Variants of a minibinder against the minor capsid protein

Target sequence, from the minor capsid protein: MKPIPKKLLIHTIMLYEKTSIDKWGSEKLDDGQVLTKVRIEPSNQIVRDKNNSEIQLAATLFYDCRNSQPIGINFKVDQIIDFNGQKHQIKTIEPLYDNLKLHHYEIGMVRYGKN

Starting binder sequence: GPSIEEQVAAVRRDPDVERLAKRDFTLLVSPKGDAIEVHAFPRSPDNGAAKVRLRATLARLSRELPSPITVEFHD

This is the structural model for those sequences.
Amino acid sequence: MKPIPKKLLIHTIMLYEKTSIDKWGSEKLDDGQVLTKVRIEPSNQIVRDKNNSEIQLAATLFYDCRNSQPIGINFKVDQIIDFNGQKHQIKTIEPLYDNLKLHHYEIGMVRYGKN
Amino acid sequence: GPSIEEQVAAVRRDPDVERLAKRDFTLLVSPKGDAIEVHAFPRSPDNGAAKVRLRATLARLSRELPSPITVEFHD
């Protein structure tokens, strides 16, 4: 299976880790890292979390393991993604394999914070 | 009539498209000029029946929407 074509990977995002919670309950983020050659699509898909609760996604991130940058990103649930000033929280991480080789990730996200 | 972006959104939210995207393919839906391009990456090597279902679903949507819909399978 060929990688996701670069012509479809037109977006740039920031990926953040949560570090702490301040005294007012606000979650703090690290300095983050830039991901390039990724794709964001709006989503209305309903998924279930580990507690069998339904979550309606706001967006999906597509990351190609060959064409997206940087290589070797380790996505985790609850990481924060900023796309065009709108923050999202990762809720699902779906690897797609071509045979035994990881081909791409499909990352389900919800809106995070007030804006 | 609806914009290309509104039509792309309608394709993405179609219940049959959502089922195919969840179970059978990674589906990328992109405007290209006046057309809607669907790029399908199969989740399984045994996908013949899923391809038939996706083509039928997109044929129905093509009758409901003014823009033509194309599909490319990335096997």
């Amino acid at each position: 299976m060929k990688p996701i074509p670069k012509k479809l990977l037109i977006h740039t995002i920031m990926l953040y880790e949560k570090t702490s919670i301040d005294k007012w309950g606000s979650e703090k983020l690290d300095d983050g890292q830039v991901l390039t050659k990724v794709r964001i699509e709006p989503s209305n898909q309903i998924v279930r979390d580990k507690n069998n609760s339904e979550i309606q996604l706001a967006a999906t991130l597509f990351y190609d393991c060959r064409n997206s940058q940087p290589i070797g990103i380790n996505f985790k649930v609850d990481q924060i993604i900023d796309f065009n000033g709108q923050k999202h929280q990762i809720k699902t991480i779906e690897p797609l394999y071509d045979n035994l080789k990881l081909h791409h990730y499909e990352i389900g996200m919800v809106r995070y914070g007030k804006n | 009539g609806p914009s290309i972006e509104e039509q792309v959104a309608a394709v993405r939210r179609d219940p049959d498209v959502e089922r195919l995207a969840k179970r059978d393919f990674t589906l990328l839906v992109s405007p290209k000029g006046d057309a809607i391009e669907v790029h399908a990456f199969p989740r399984s090597p045994d996908n013949g029946a899923a391809k038939v279902r996706l083509r039928a679903t997109l044929a129905r949507l093509s009758r409901e929407l003014p823009s033509p819909i194309t599909v490319e399978f990335h096997d």

All structures and changes in binding described here were predicted by computation, not measured.

The first variant carried F41Q, in the binder's first-to-second strand pair, where F41 of strand 2 lay against target M1, I4 and H103. Compared with the starting design, which served as the reference, F41Q produced far looser predicted binding. Q41 hydrogen-bonded to the backbone of target K2 and P3, and the binder shifted on the target. The new bonds probably could not replace the ring's nonpolar packing.

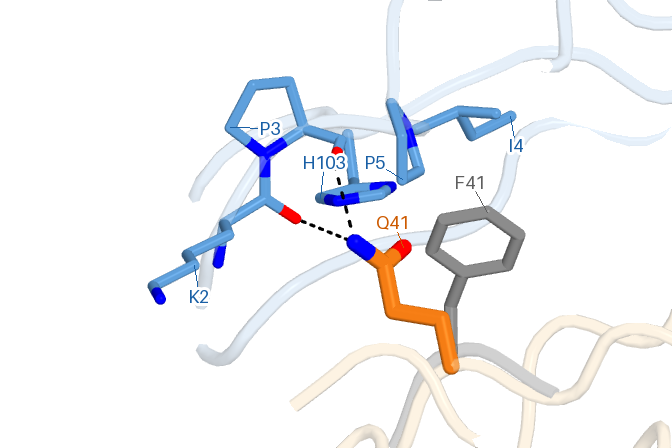
F41Q, with the old binder laid onto the new pose, showing the old side chain in gray, the new in orange, and target K2, P3, I4, P5 and H103 in blue. The close-ups each come from a single predicted structure, whose polar contacts are dashed; a bond that most other predictions lack is treated as absent in the text.

S30Q, in strand 1, replaced a serine that hydrogen-bonded to target R39. The edit strengthened the modelled interaction, and this variant became the reference. Q30 kept the hydrogen bond and also rested against R39, suggesting that the longer side chain added packing without giving up a polar partner for the arginine.

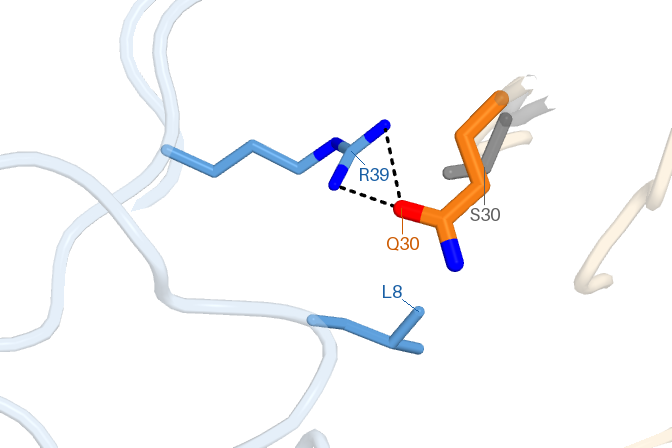
S30Q with target L8 and R39.

R12V, in helix 1, removed an arginine that formed a salt bridge with target E41, touched P42 and lay near the like-charged R39. Next to the reference, this variant was predicted to bind worse. V12 still touched target E41 and P42, so the lost salt bridge apparently outweighed any relief from charge repulsion.

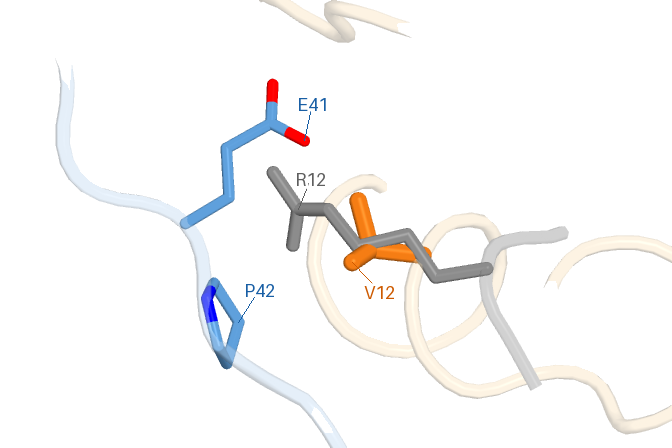
R12V with target E41 and P42.

H39M changed a strand 2 histidine that sat against target L8. With this edit, the binder's computed hold loosened greatly. M39 reached target P5 as well as L8, but binder F41 lost contact with P5, and binder T26 no longer packed against target E106. The flexible chain may have supported the surrounding interface less well than the ring.

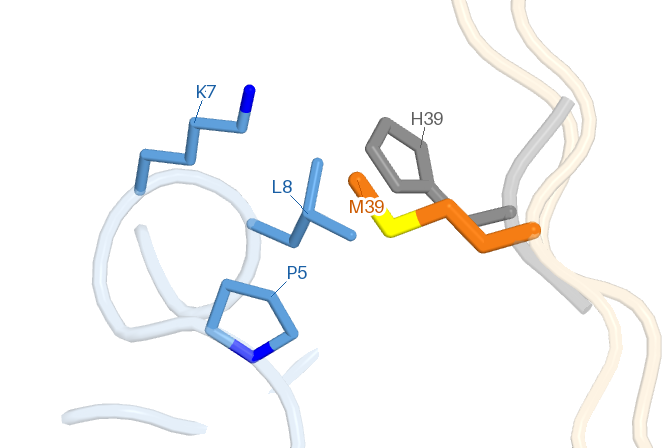
H39M with target P5, K7 and L8.

R43K altered a binder loop residue that formed salt bridges with target E94 and E106 and touched L96. The computed outcome was positive for binding, and R43K joined S30Q in the reference. K43 made the same contacts, its positive charge suiting this acidic patch, so the contacts alone did not explain the gain.

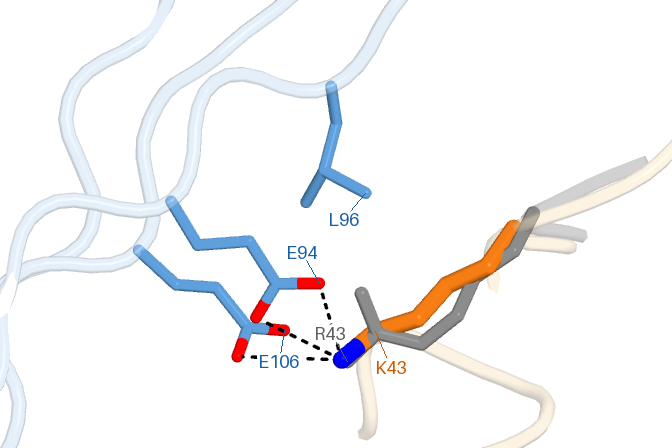
R43K with target E94, L96 and E106.

F25K replaced a strand 1 phenylalanine that only grazed target E106. The binder bearing it was predicted to stick far worse than the reference. K25 found no lasting partner on the target. So small a contact hardly explained the loss; the ring may instead have steadied the binder's own fold.

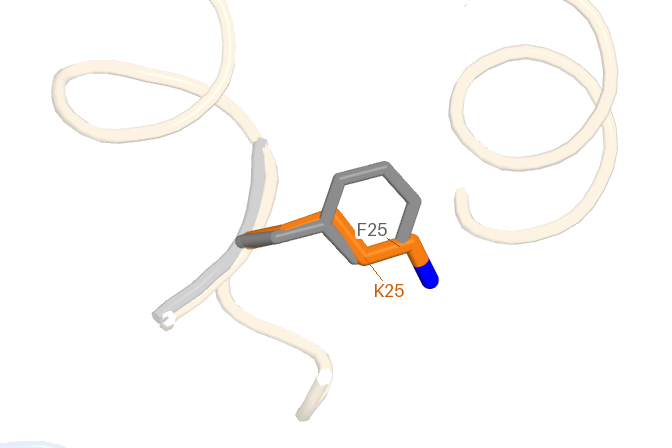
F25K, with no target residue close enough to draw.

A49G lay in helix 3, where the alanine had no consistent contact with the target. Compared with the reference, it produced roughly equivalent predicted binding and was not kept. G49 also stayed clear of the target, which probably explained the indifference.

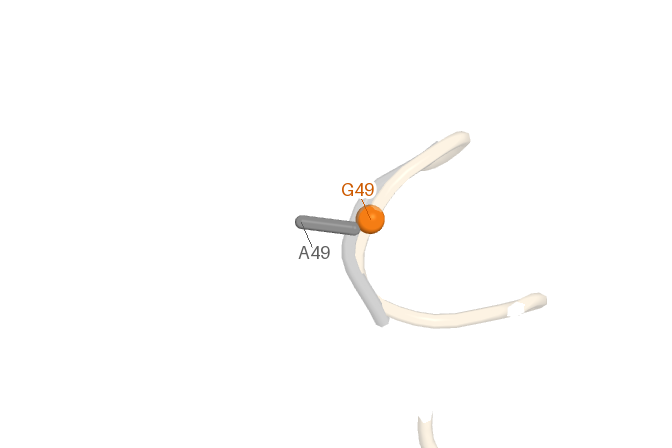
A49G, with no target residue near enough to show.

H39V put valine in place of the strand 2 histidine beside target L8. The edit greatly weakened the modelled interaction. V39 still touched L8, but binder F41 and T26 lost the same packing as with methionine. Two different nonpolar replacements had now fared badly, suggesting that histidine's shape or polarity mattered.

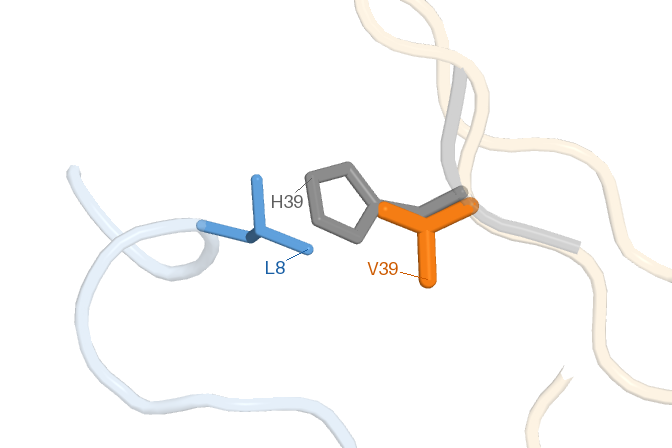
H39V with target L8.

T57V changed a helix 3 threonine that did not engage the target. This variant was predicted to bind about as well as the reference, which stayed in place. V57 likewise lay outside the interface, and a lost contact between binder P42 and target M1 seemed to cost little.

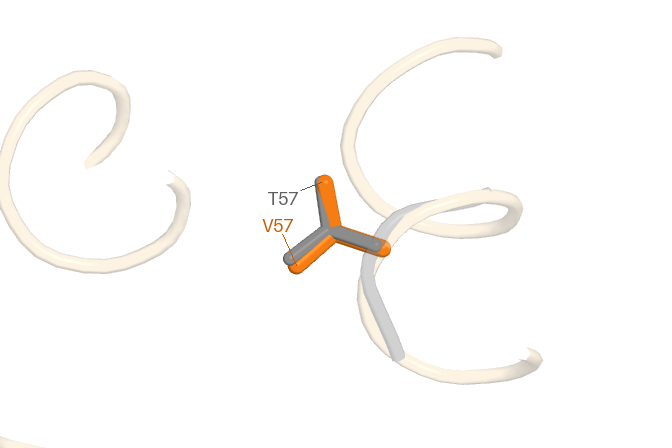
T57V, with no target residue within drawing distance.

T26R replaced a strand 1 threonine that nestled against target F62, H104 and E106 and hydrogen-bonded to the latter two. With this edit, the predicted hold on the target loosened sharply. The variant could not be placed reliably, so its contacts were unknown. Arginine was probably too long for the site, despite the acidic residues nearby.

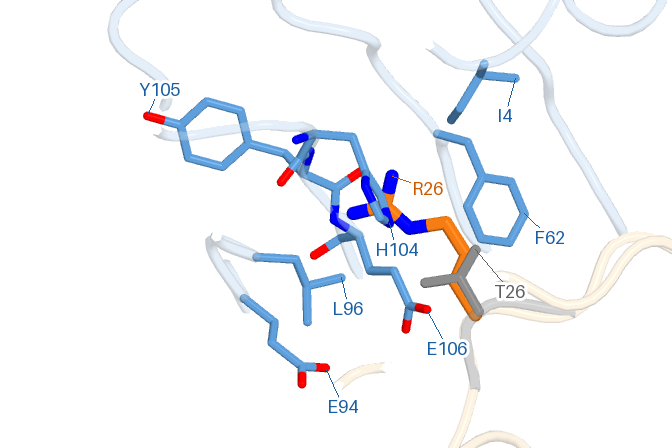
T26R laid onto the earlier design's pose, with target I4, F62, E94, L96, H104, Y105 and E106.

T26L exchanged the same threonine, with its hydrogen bonds to target H104 and E106, for leucine. Against the reference, the computed outcome was strongly negative for binding. Again no dependable bound arrangement emerged. Both replacements were larger and lacked the hydroxyl, so either crowding or lost hydrogen bonds could have been responsible.

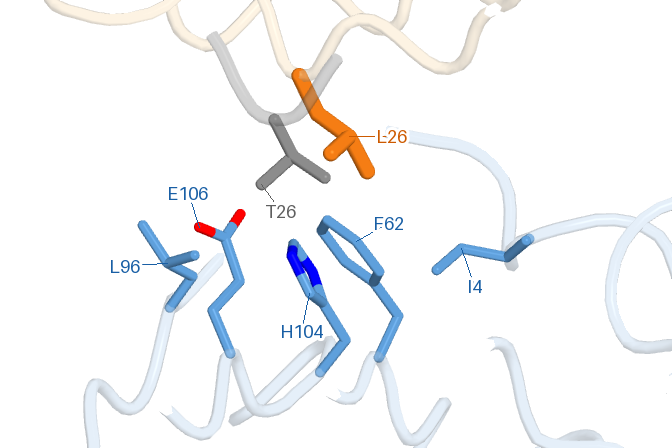
T26L with target I4, F62, L96, H104 and E106.

D75N changed the binder's C-terminal residue, which only brushed target M1. The resulting binder was expected to stick about as well as the reference, and the edit was not kept. N75 formed a backbone-to-backbone hydrogen bond with M1, but a bond between two presumably mobile chain ends may have been worth little.

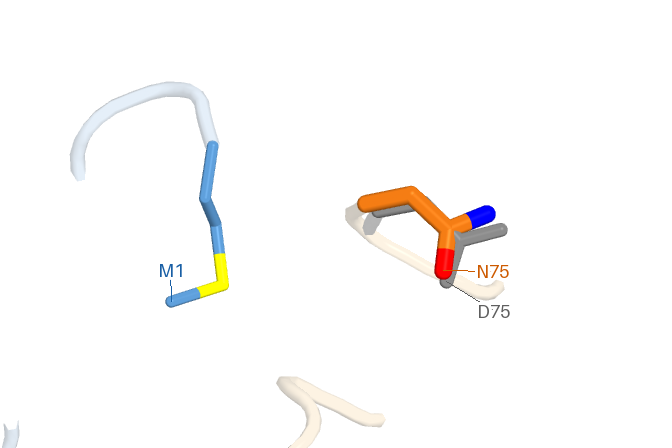
D75N with target M1.

L28V shortened a strand 1 leucine that rested on target L8, R39 and F62. Compared with the reference, it produced much looser predicted binding. V28 touched the same residues, while binder T26 lost its packing against target E106. The shorter, beta-branched side chain probably filled this largely nonpolar site less well.

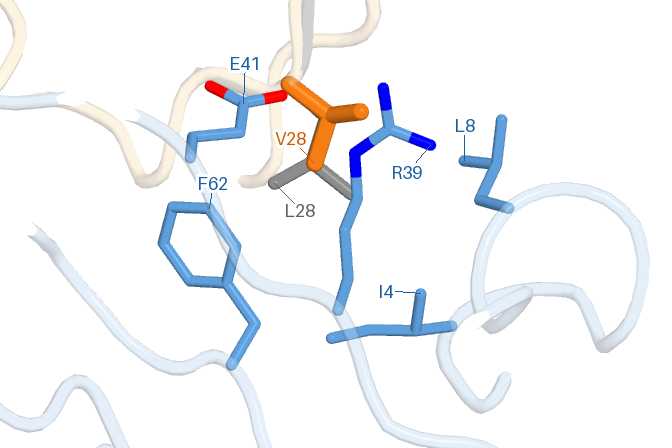
L28V with target I4, L8, R39, E41 and F62.

E18M, in helix 2, replaced a glutamate that scarcely reached target N44 and Q45. The edit strengthened the predicted interaction and was carried into the reference. M18 lay against both residues and made a hydrogen bond with Q45 involving the backbone. An uncharged side chain likely settled against this target loop more readily than a carboxylate, which is costly to remove from water.

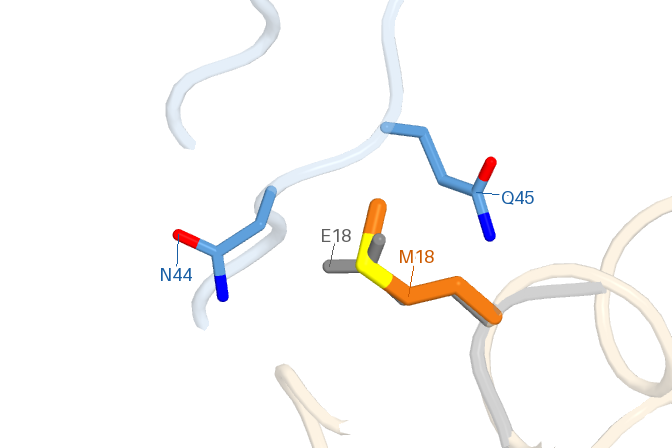
E18M with target N44 and Q45.

R13K changed a helix 1 arginine in marginal contact with target N44. Next to the reference, the variant bound about equally well in the prediction and was set aside. K13 leaned on N44, but swapping one long, positive side chain for another apparently mattered little here.

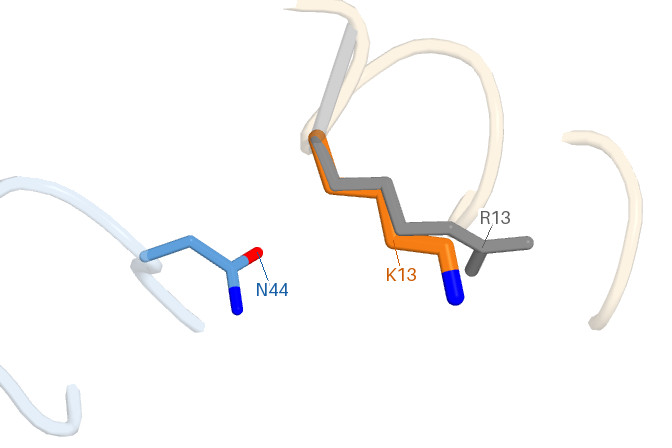
R13K with target N44.

M18L replaced the helix 2 methionine lying against target N44 and Q45. The binder's modelled hold was essentially unchanged, and methionine stayed. L18 reproduced both the packing and the backbone hydrogen bond, suggesting that the site favored nonpolar bulk and had no special need for methionine.

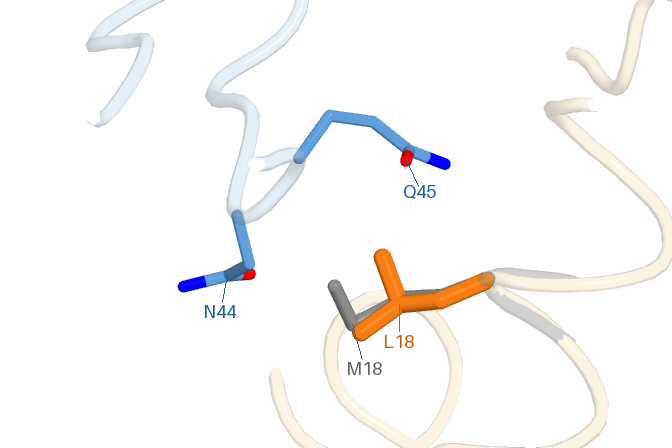
M18L with target N44 and Q45.

D75N was then made in the reference containing M18, where the terminal aspartate again just skimmed target M1. The computed outcome was flat for binding, and the edit was dropped. This time N75 also only skimmed M1, consistent with a chain end that contributed little.

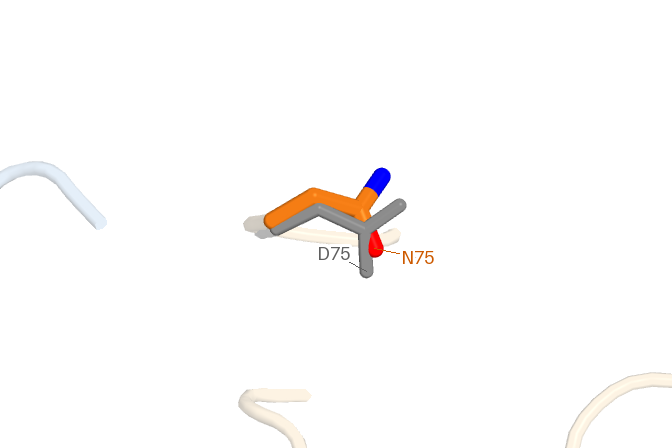
D75N, with no target residue close enough to draw.

Q30F replaced the strand 1 glutamine that lay against target R39 and hydrogen-bonded to it. The binder bearing this edit was predicted to stick far worse than the reference. F30 touched target L8 and R39 but lacked the hydrogen bond. Binder V29 lost its backbone bond to R39, binder L28 its packing on R39, and binder M18 its backbone bond to target Q45. The ring probably disturbed an arrangement that both polar residues had supported.

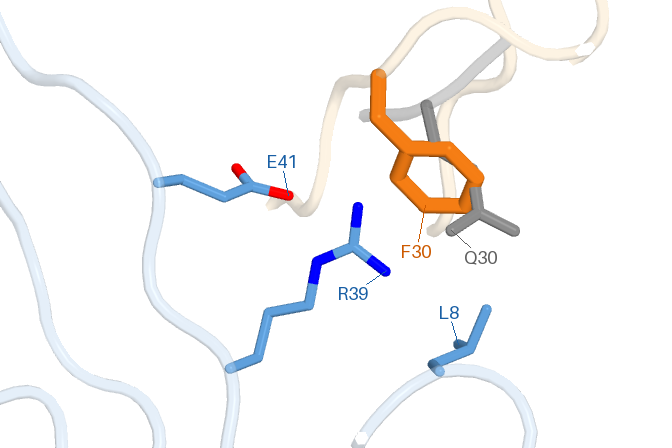
Q30F with target L8, R39 and E41.

The best design overall combined E18M/S30Q/R43K. It ranked far above the start in predicted binding, and its interface was modelled with confidence.

Final binder sequence: GPSIEEQVAAVRRDPDVMRLAKRDFTLLVQPKGDAIEVHAFPKSPDNGAAKVRLRATLARLSRELPSPITVEFHD

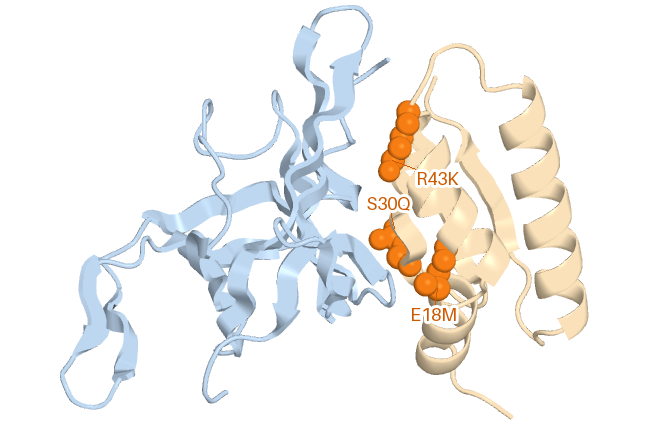
The whole final complex, with the target pale blue, the binder pale orange and the side chains that differ from the start as orange spheres.

The predictions favored an interface centered on binder strand 1, where V29 made backbone hydrogen bonds to target R39 and E41. Along that strand they preferred a small, hydroxyl-bearing threonine at position 26 for target H104 and E106, leucine at 28 for target L8, R39 and F62, and glutamine at 30 to pack and hydrogen-bond with R39. In strand 2 they favored rings, with H39 against target L8 and F41 against target M1, I4 and P5.

Around this center, the models favored binder R12 opposite target E41, lysine over arginine at 43 opposite target E94 and E106, and methionine or leucine at 18 against target N44 and Q45. The edits tried at binder positions 13, 49, 57 and 75 made little difference. The predictions argued against enlarging T26, shortening L28, putting phenylalanine at 30, removing the R12 salt bridge, or giving up the ring of F25, H39 or F41.